Side chains at the interface of a minibinder and xanthine phosphoribosyltransferase

The target is xanthine phosphoribosyltransferase from Alphaproteobacteria, an enzyme of purine salvage. Its sequence is: MSELRTDVVDHHVNWLQVHQDGKSLVRKLIGKSEWKGIIAVTRGGLVPAAIIAREMEIRRIDTLCIATYDKQFIGDVNIIKKPDEAVADGGEGWLMIDDLVDTGTTMKTARDFLPKCHVATVYAKPEGIPYVDTFVHEVPQNHWVFFPWDTEPQYVAPLAESPSDAA

The site consists mostly of strands and loops, with both nonpolar and charged side chains. Facing it is a helical minibinder of 72 residues, which starts as: HMTPEQIRSIRYYAAFMLKHGINPDLAKRLLAGLEKVVKEGVKYESPKEFFKAQGVTEAEKKAFERVMDRQQ

Here is the predicted structure of the unmutated complex.
């Protein structure tokens, strides 16, 4: 038991996977509601939200800006900016998008002012699944997901060095 | 007392830090402290009290928070 909980597995996702999985999320969401708009949870939700907004032809996009710090060291989320329009009616008809739900702390906090929003993520870990309405893939709790916009630990060569990939 | 979820969370982030060389001395202290909580039954009322007992400075706390912010 303890040895499994001390091992962290690096789980890399590339740009093609993110794009494909974003479209898969759209397929799960299309037709579920008359969506008023999208709330992107910053920063990780921005890329999936852009894919979804384009594919579902939704132009109304707002953000929930969060950070993890300070007041209650573990398990707290600090809200930097709320999506005021969505908050006004509790998020009814709004689609909240994030890249990943881990333990669900962000979503639990958001429900205080967006109790009616639909929460969707690309990836969900077991501890976070109860706090999302729709997701594409479950990943193990001990995986650290490296999204392509976080290139650590590996450098990716610029497009100028590989002109054929730029096409 | 710290919940099983809080213990797992601290271990997860500390293990990541150690694996990738991010503040490795802090990571080692946190992991050693968690071993005592798990295997020897040492009790702390909160993650805040646990971090204080491990000698975590304010700068180290902020560094840990930045790691947490990368994966939520």
């Amino acid at each position: 038991m303890s040895e499994l909980r001390t091992d962290v597995v690096d789980h890399h996702v590339n740009w093609l996977q993110v794009h494909q999985d974003g479209k898969s999320l759209v397929r799960k969401l299309i037709g579920k509601s008359e969506w008023k708009g999208i709330i992107a949870v910053t920063r990780g939700g921005l890329v999936p939200a852009a894919i979804i907004a384009r594919e579902m032809e939704i132009r109304r996009i707002d953000t929930l800006c969060i950070a993890t710090y300070d007041k209650q060291f573990i398990g707290d989320v600090n809200i930097i900016k709320k999506p005021d329009e969505a908050v006004a009616d509790g998020g009814e008809g709004w689609l909240m998008i994030d890249d990943l739900v881990d333990t669900g702390t962000t979503m639990k906090t958001a429900r205080d002012f967006l109790p009616k929003c639909h929460v969707a993520t690309v990836y969900a870990k077991p501890e976070g699944i109860p706090y999302v309405d729709t997701f594409v893939h479950e990943v193990p709790q001990n995986h650290w997901v490296f999204f392509p916009w976080d290139t650590e630990p590996q450098y990716v060569a610029p497009l100028a060095e590989s002109p054929s990939d730029a096409a | 007392h710290m919940t099983p979820e809080q213990i797992r969370s601290i271990r997860y982030y500390a293990a990541f830090m150690l694996k990738h060389g991010i503040n490795p001395d802090l990571a080692k202290r946190l992991l050693a402290g968690l071993e005592k909580v798990v295997k020897e039954g040492v009790k702390y009322e909160s993650p805040k009290e646990f971090f204080k007992a491990q000698g975590v400075t304010e700068a180290e706390k902020k560094a840990f928070e930045r790691v947490m912010d990368r994966q939520q």

All structures and binding outcomes here are computational estimates, and none has been measured. Each trial mutates the parent, meaning the best design so far, and is compared with it.

Trial 1. What does Y12->F do in the binder's first helix?

Result: It is predicted to strengthen binding greatly, and the variant becomes the parent. Y12 hydrogen-bonds to target K125 and the H143 backbone. F12 gives up both bonds but lies against target V8, N142, H143 and W144. Burying the hydroxyl may cost more than its bonds repay.

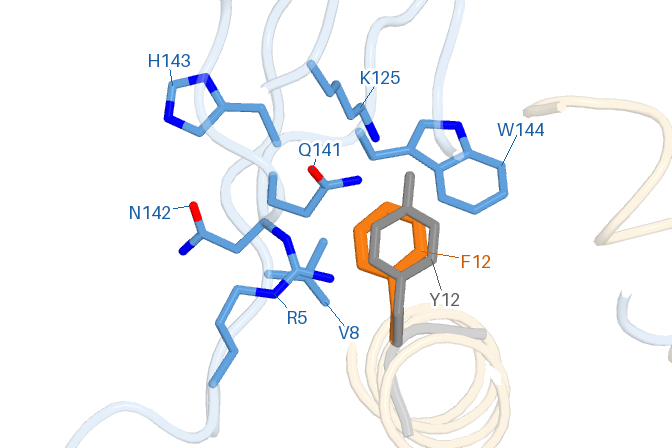
Y12->F, with the old side chain gray, the new one orange and target residues, including V8, K125 and W144, blue. Throughout, dashed lines are the polar contacts of just the one model drawn; the text counts only contacts that most of the models share.

Trial 2. How does F16->Y/K19->R, further along that helix, fare?

Result: The variant is a poorer predicted binder. Y16 still touches target W144 and F146. R19 keeps the salt bridge to target D10 but loses lysine's hydrogen bond to the V8 backbone. Either that loss or the added hydroxyl could be responsible.

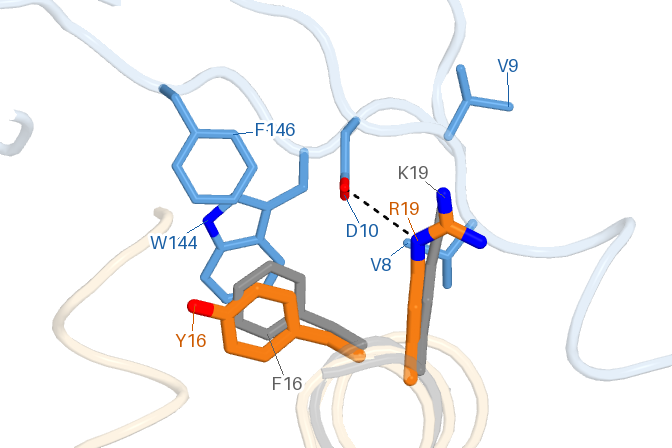
F16->Y/K19->R beside target V8, D10, W144 and F146.

Trial 3. What follows from F12->Y/E65->D/M68->E?

Result: The predicted effect is strongly negative. In helix 4, D65 hydrogen-bonds to target T68, while E68 trades methionine's contact with target I74 for a salt bridge to K71 and a bond to the G75 backbone. These polar gains apparently cannot offset the lost packing and the restored hydroxyl at position 12.

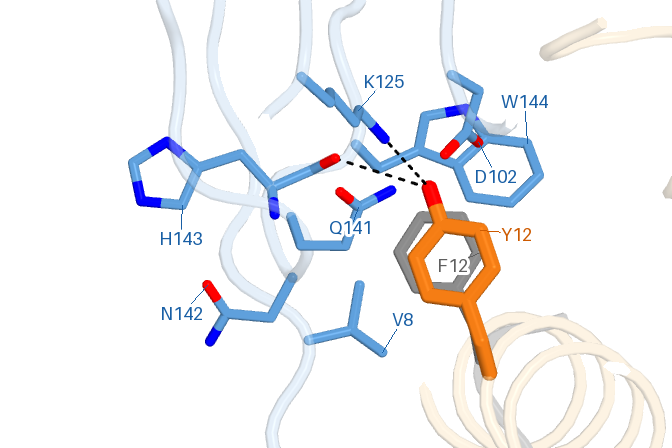
F12->Y near target K125, H143 and W144.

Trial 4. Does F64->I in helix 4 matter?

Result: Predicted binding is about the same, so the parent stays. Position 64 loses its contact with target I74, while binder K48 gains one with target F73. The ring seems dispensable in this parent.

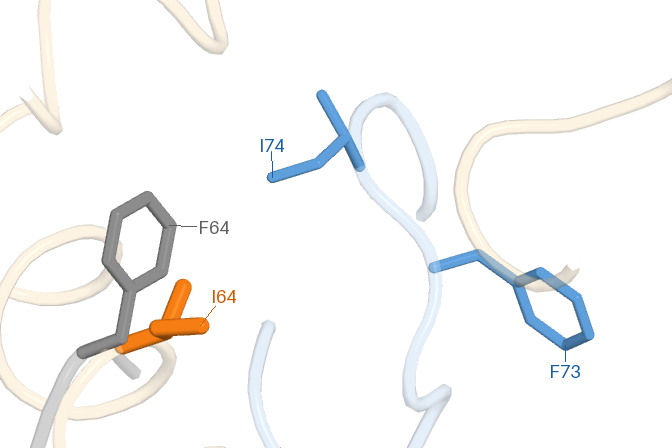
F64->I with target F73 and I74.

Trial 5. What is the effect of F16->Q/K19->G/Q72->Y?

Result: It is predicted to destabilize the complex severely. The mutations remove the ring resting on target W144 and F146, the charge paired with target D10, and the terminal glutamine bonded to target T68. The variant cannot be placed reliably, so its contacts are unknown and the blame cannot be divided.

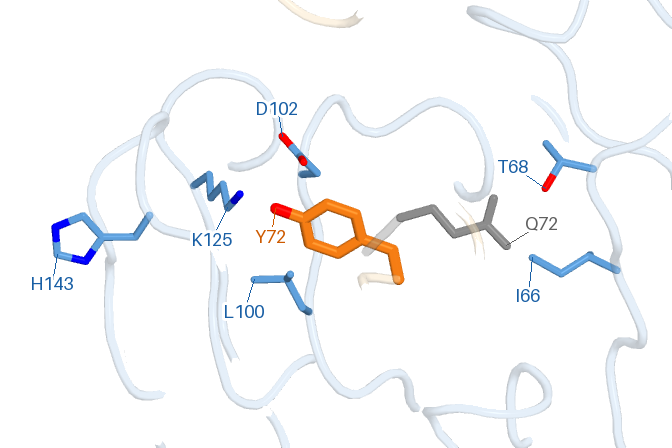
Q72->Y, overlaid on the parent's pose, near target T68, L100 and D102.

Trial 6. How does S9->Q/P47->L, in helices 1 and 3, compare?

Result: The predicted effect is neutral, and neither mutation is kept. The longer Q9 hydrogen-bonds to target T103, and L47 touches target F73 as well as I74. Extra contacts need not make a better design.

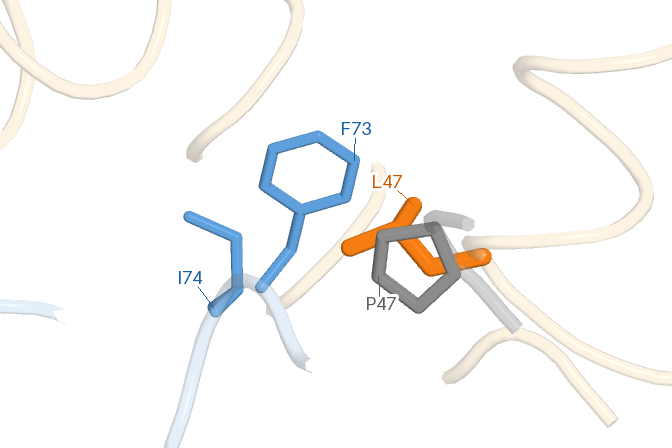
P47->L beside target F73 and I74.

Trial 7. What happens with F12->Y/A15->I/F51->N?

Result: This is a much poorer predicted binder. I15 presses on target V8, and N51 in helix 3 hydrogen-bonds to target Q72. However, the binder shifts, breaking the contacts of its F64 with target I74 and its Q71 with target L100. Both the shift and the hydroxyl at position 12 may contribute.

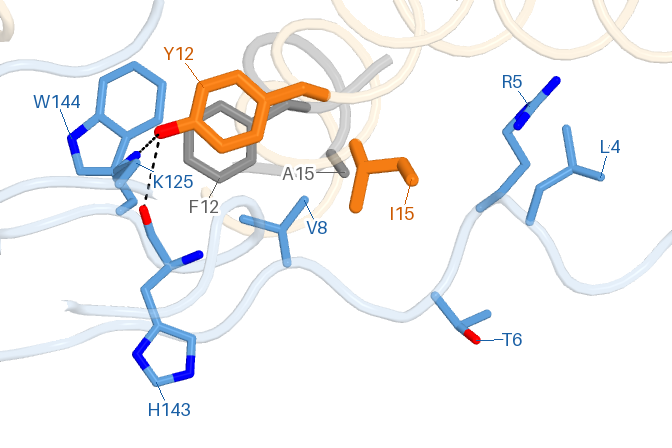
F12->Y/A15->I near target T6, V8 and W144.

Trial 8. What does R11->K change in helix 1?

Result: Predicted binding hardly moves, and the parent is retained. Arginine only grazes target L4 and R5, whereas lysine settles against L4. The charge is conserved, and the position appears peripheral.

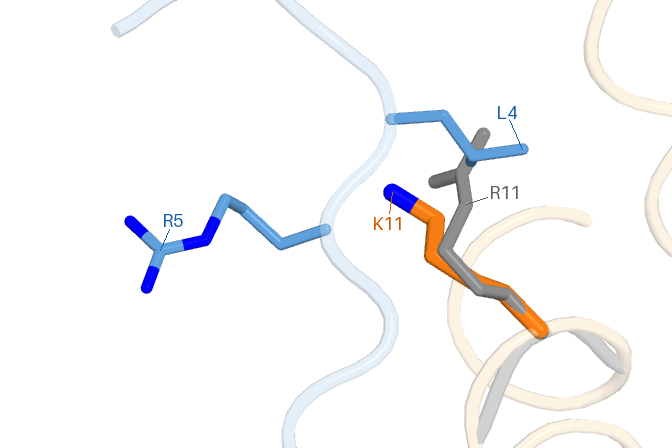
R11->K with target L4 and R5.

Trial 9. How does F51->V/E65->I fare?

Result: The pair is predicted to stabilize the complex and is carried forward. V51 contacts target F73, where F51 had no lasting partner. I65 rests on target T68 and D70, which glutamate only brushed. Better packing and removal of a negative charge near D70 are both plausible causes, but neither mutation is tested alone.

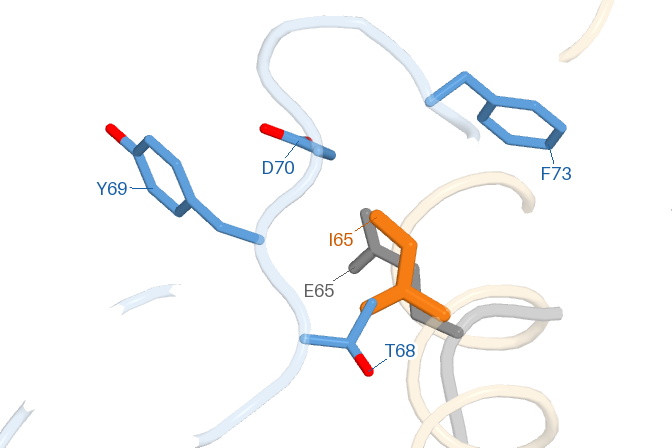
E65->I beside target T68, Y69, D70 and F73.

Trial 10. What comes of F16->L/F64->I/R70->L?

Result: The predicted effect is large and negative. In the parent, F16 and helix 4's R70 both lean on target W144, and F64 meets target F73. The variant has no dependable pose, so disruption around W144 is only a guess.

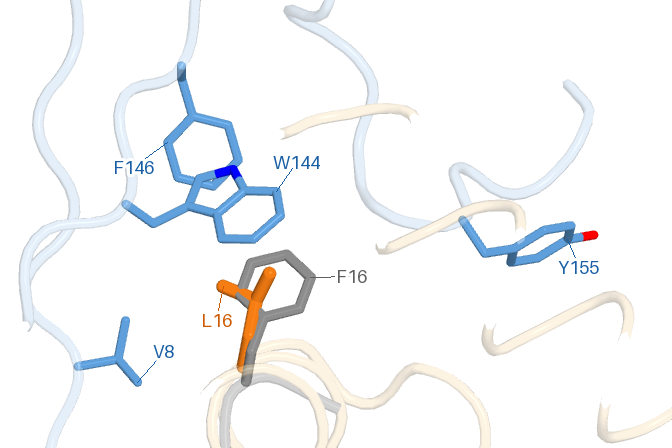
F16->L near target V8, W144 and F146.

Trial 11. What about F16->L/D69->R?

Result: It is predicted to weaken binding greatly. L16 touches target V8 and W144 but misses F146. R69 keeps only the bond to the target T68 backbone, losing aspartate's other contacts there, and the binder shifts. Leucine may be too small to span the aromatic patch, though R69 could share the blame.

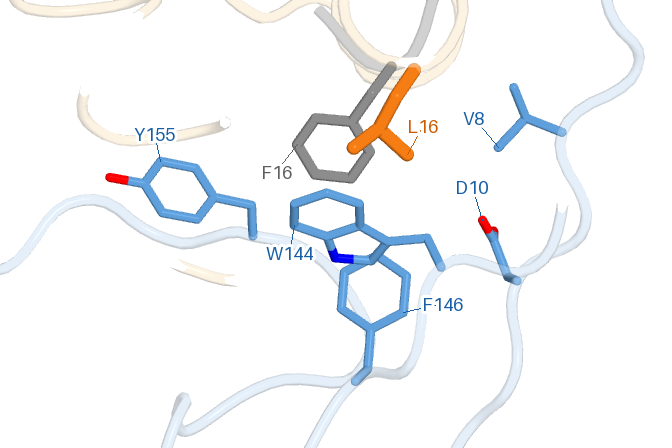
F16->L with target V8, D10, W144 and F146.

Trial 12. How does I22->L/I65->F/M68->V compare with the parent?

Result: It is a poorer predicted binder. L22, in a loop, gains contacts with target P153 and Q154. F65 leaves target T68 and D70 for Y69, Q72 and F73, while V68 keeps target I74 but also loses T68. Reduced coverage of T68 may outweigh the gains.

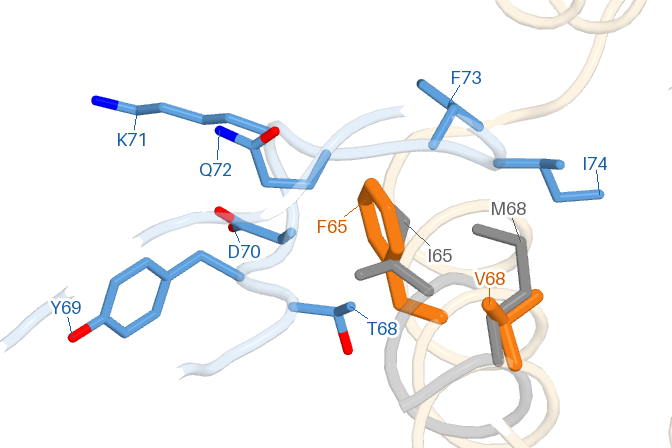
I65->F/M68->V along target residues T68 to I74.

Trial 13. What does F64->L/R66->L/Q71->Y do?

Result: The set is predicted to destabilize the complex. L64 loses target F73, while L66 gains target Y155. In the binder's tail, Y71 adds a hydrogen bond to target D102 but lacks glutamine's bond to the V145 backbone. The amide may fit better here, although the other mutations cloud the comparison.

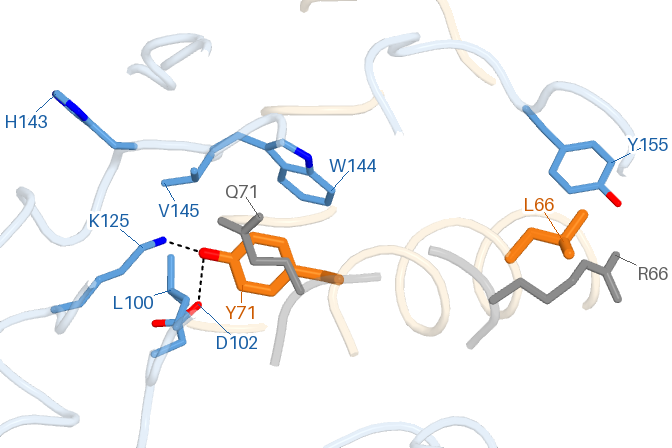
R66->L/Q71->Y near target D102, K125, V145 and Y155.

Trial 14. Does E5->V in helix 1 make a difference?

Result: Predicted binding is essentially unchanged, and E5 stays. Valine keeps the contact with target E127 and adds T103. Removing an acid beside another acid might be expected to help, and the contacts do not explain why it does not.

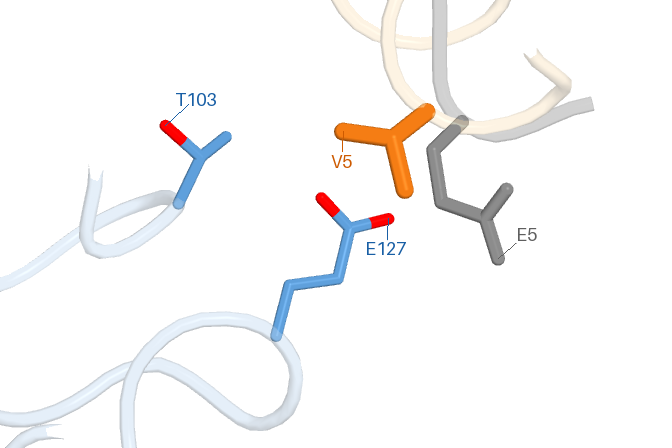
E5->V beside target T103 and E127.

Trial 15. What follows from H20->K/Q71->S?

Result: The predicted effect is negative. K20 in helix 1 replaces a hydrogen bond to target D10 with a salt bridge. S71 retains target W144 but loses the packing on L100 and V145 and the bonds to K125 and the V145 backbone. Serine is probably too short for this network.

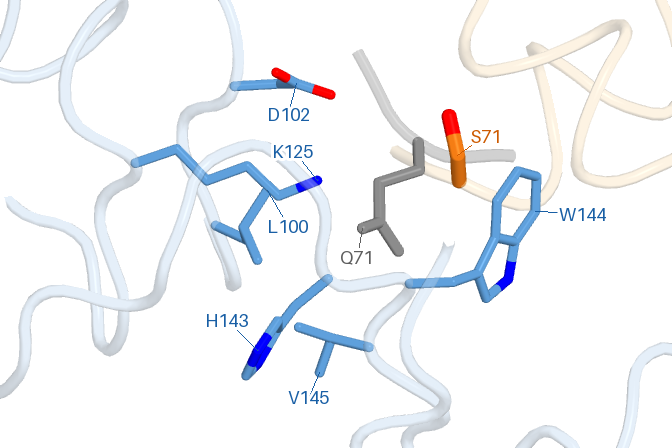
Q71->S among target L100, K125, W144 and V145.

Trial 16. What happens with A15->G/E58->N/D69->E?

Result: The variant is a better predicted binder and becomes the parent. G15, like alanine, only skims target T6 and V8. N58 removes a helix 4 charge near target D70, and E69 still rests on target T68 and bonds to its backbone. Binder F16 and H20 also gain contact with target P153. Reduced repulsion may help, but no mutation is isolated.

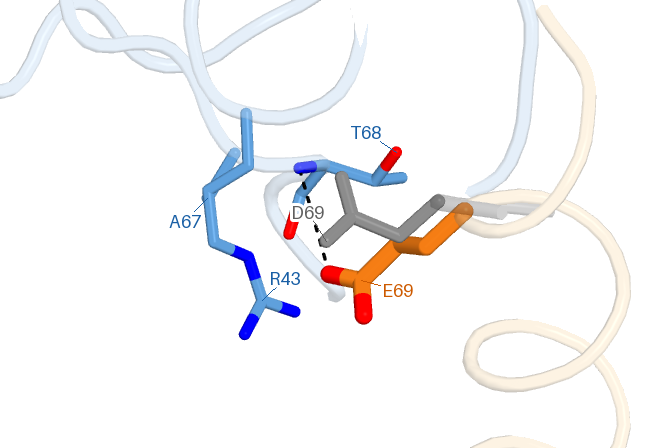
D69->E near target R43, A67 and T68.

Trial 17. What does F12->Y do alone in this parent?

Result: It is predicted to weaken binding. Y12 again bonds to target K125 and the H143 backbone, while binder Q71 loses its own bond to K125 and its contact with target L100. As in trial 1, the pocket seems to suit a ring without a hydroxyl.

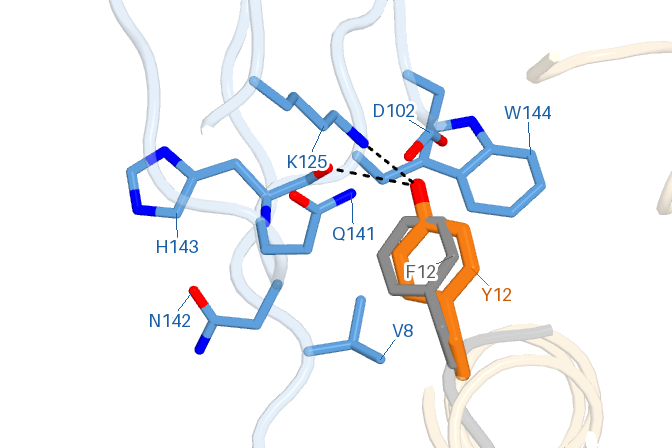
F12->Y with target V8, K125, H143 and W144.

Trial 18. How does H20->R/I65->L fare?

Result: The pair is predicted to destabilize the complex. R20 forms a salt bridge to target D10 and touches F146, but gives up P153 and Q154. L65 keeps target D70 and loses T68. Shape may matter more at these positions than an added charge pair.

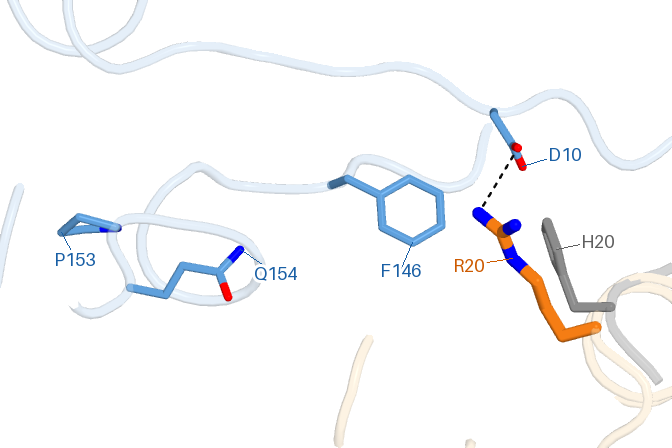
H20->R beside target D10, F146, P153 and Q154.

Trial 19. What is the effect of R8->V/L18->F/K62->S?

Result: The variant is a far poorer predicted binder. In helix 1, V8 cannot make arginine's salt bridges to target D102 and E127, and F18 loses leucine's contact with target L4. S62 in helix 4 gives up only a glancing contact with target D70. The salt bridges are the likeliest loss to matter, though this is not tested separately.

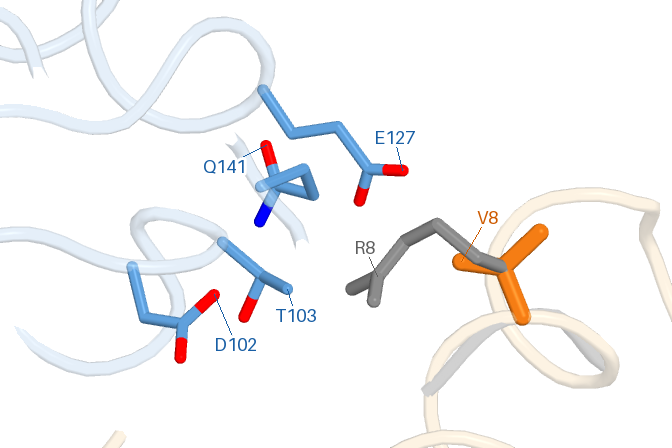
R8->V near target D102, E127 and Q141.

The best design overall comes from trial 16. It carries Y12->F/A15->G/F51->V/E58->N/E65->I/D69->E and is a far better predicted binder than the start, with a confidently modelled interface. Its sequence is: HMTPEQIRSIRFYAGFMLKHGINPDLAKRLLAGLEKVVKEGVKYESPKEFVKAQGVTNAEKKAFIRVMERQQ

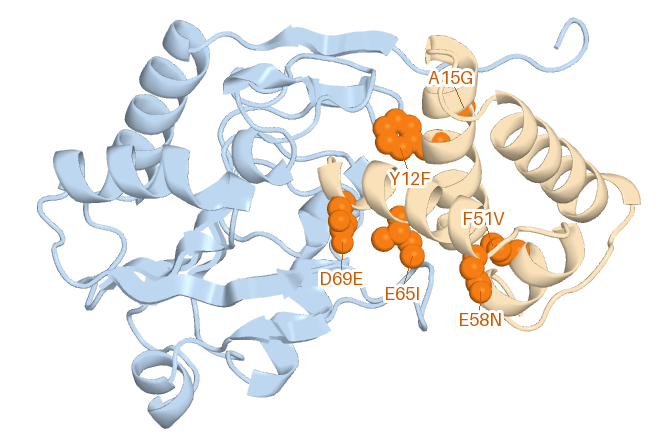
The final complex, with the target pale blue, the binder pale orange and side chains that differ from the start as orange spheres.

For this target, the predictions favor phenylalanines at binder positions 12 and 16, together covering target V8, W144 and F146. Around them, they favor polar side chains of suitable reach: R8 for target D102 and E127, K19 and H20 for target D10, and Q71 for target K125 and the V145 backbone. Along the target stretch from T68 to I74, they favor nonpolar V51, I65 and M68, with no acid at binder position 58 or 65 near target D70.

The clearest thing to avoid is tyrosine at binder position 12. Variants that remove the ring at 16, the charge at 8 or the amide at 71 are also poorer predicted binders, though that evidence comes from combined mutations. The substitutions tried at binder positions 5, 9, 11 and 47 make little predicted difference.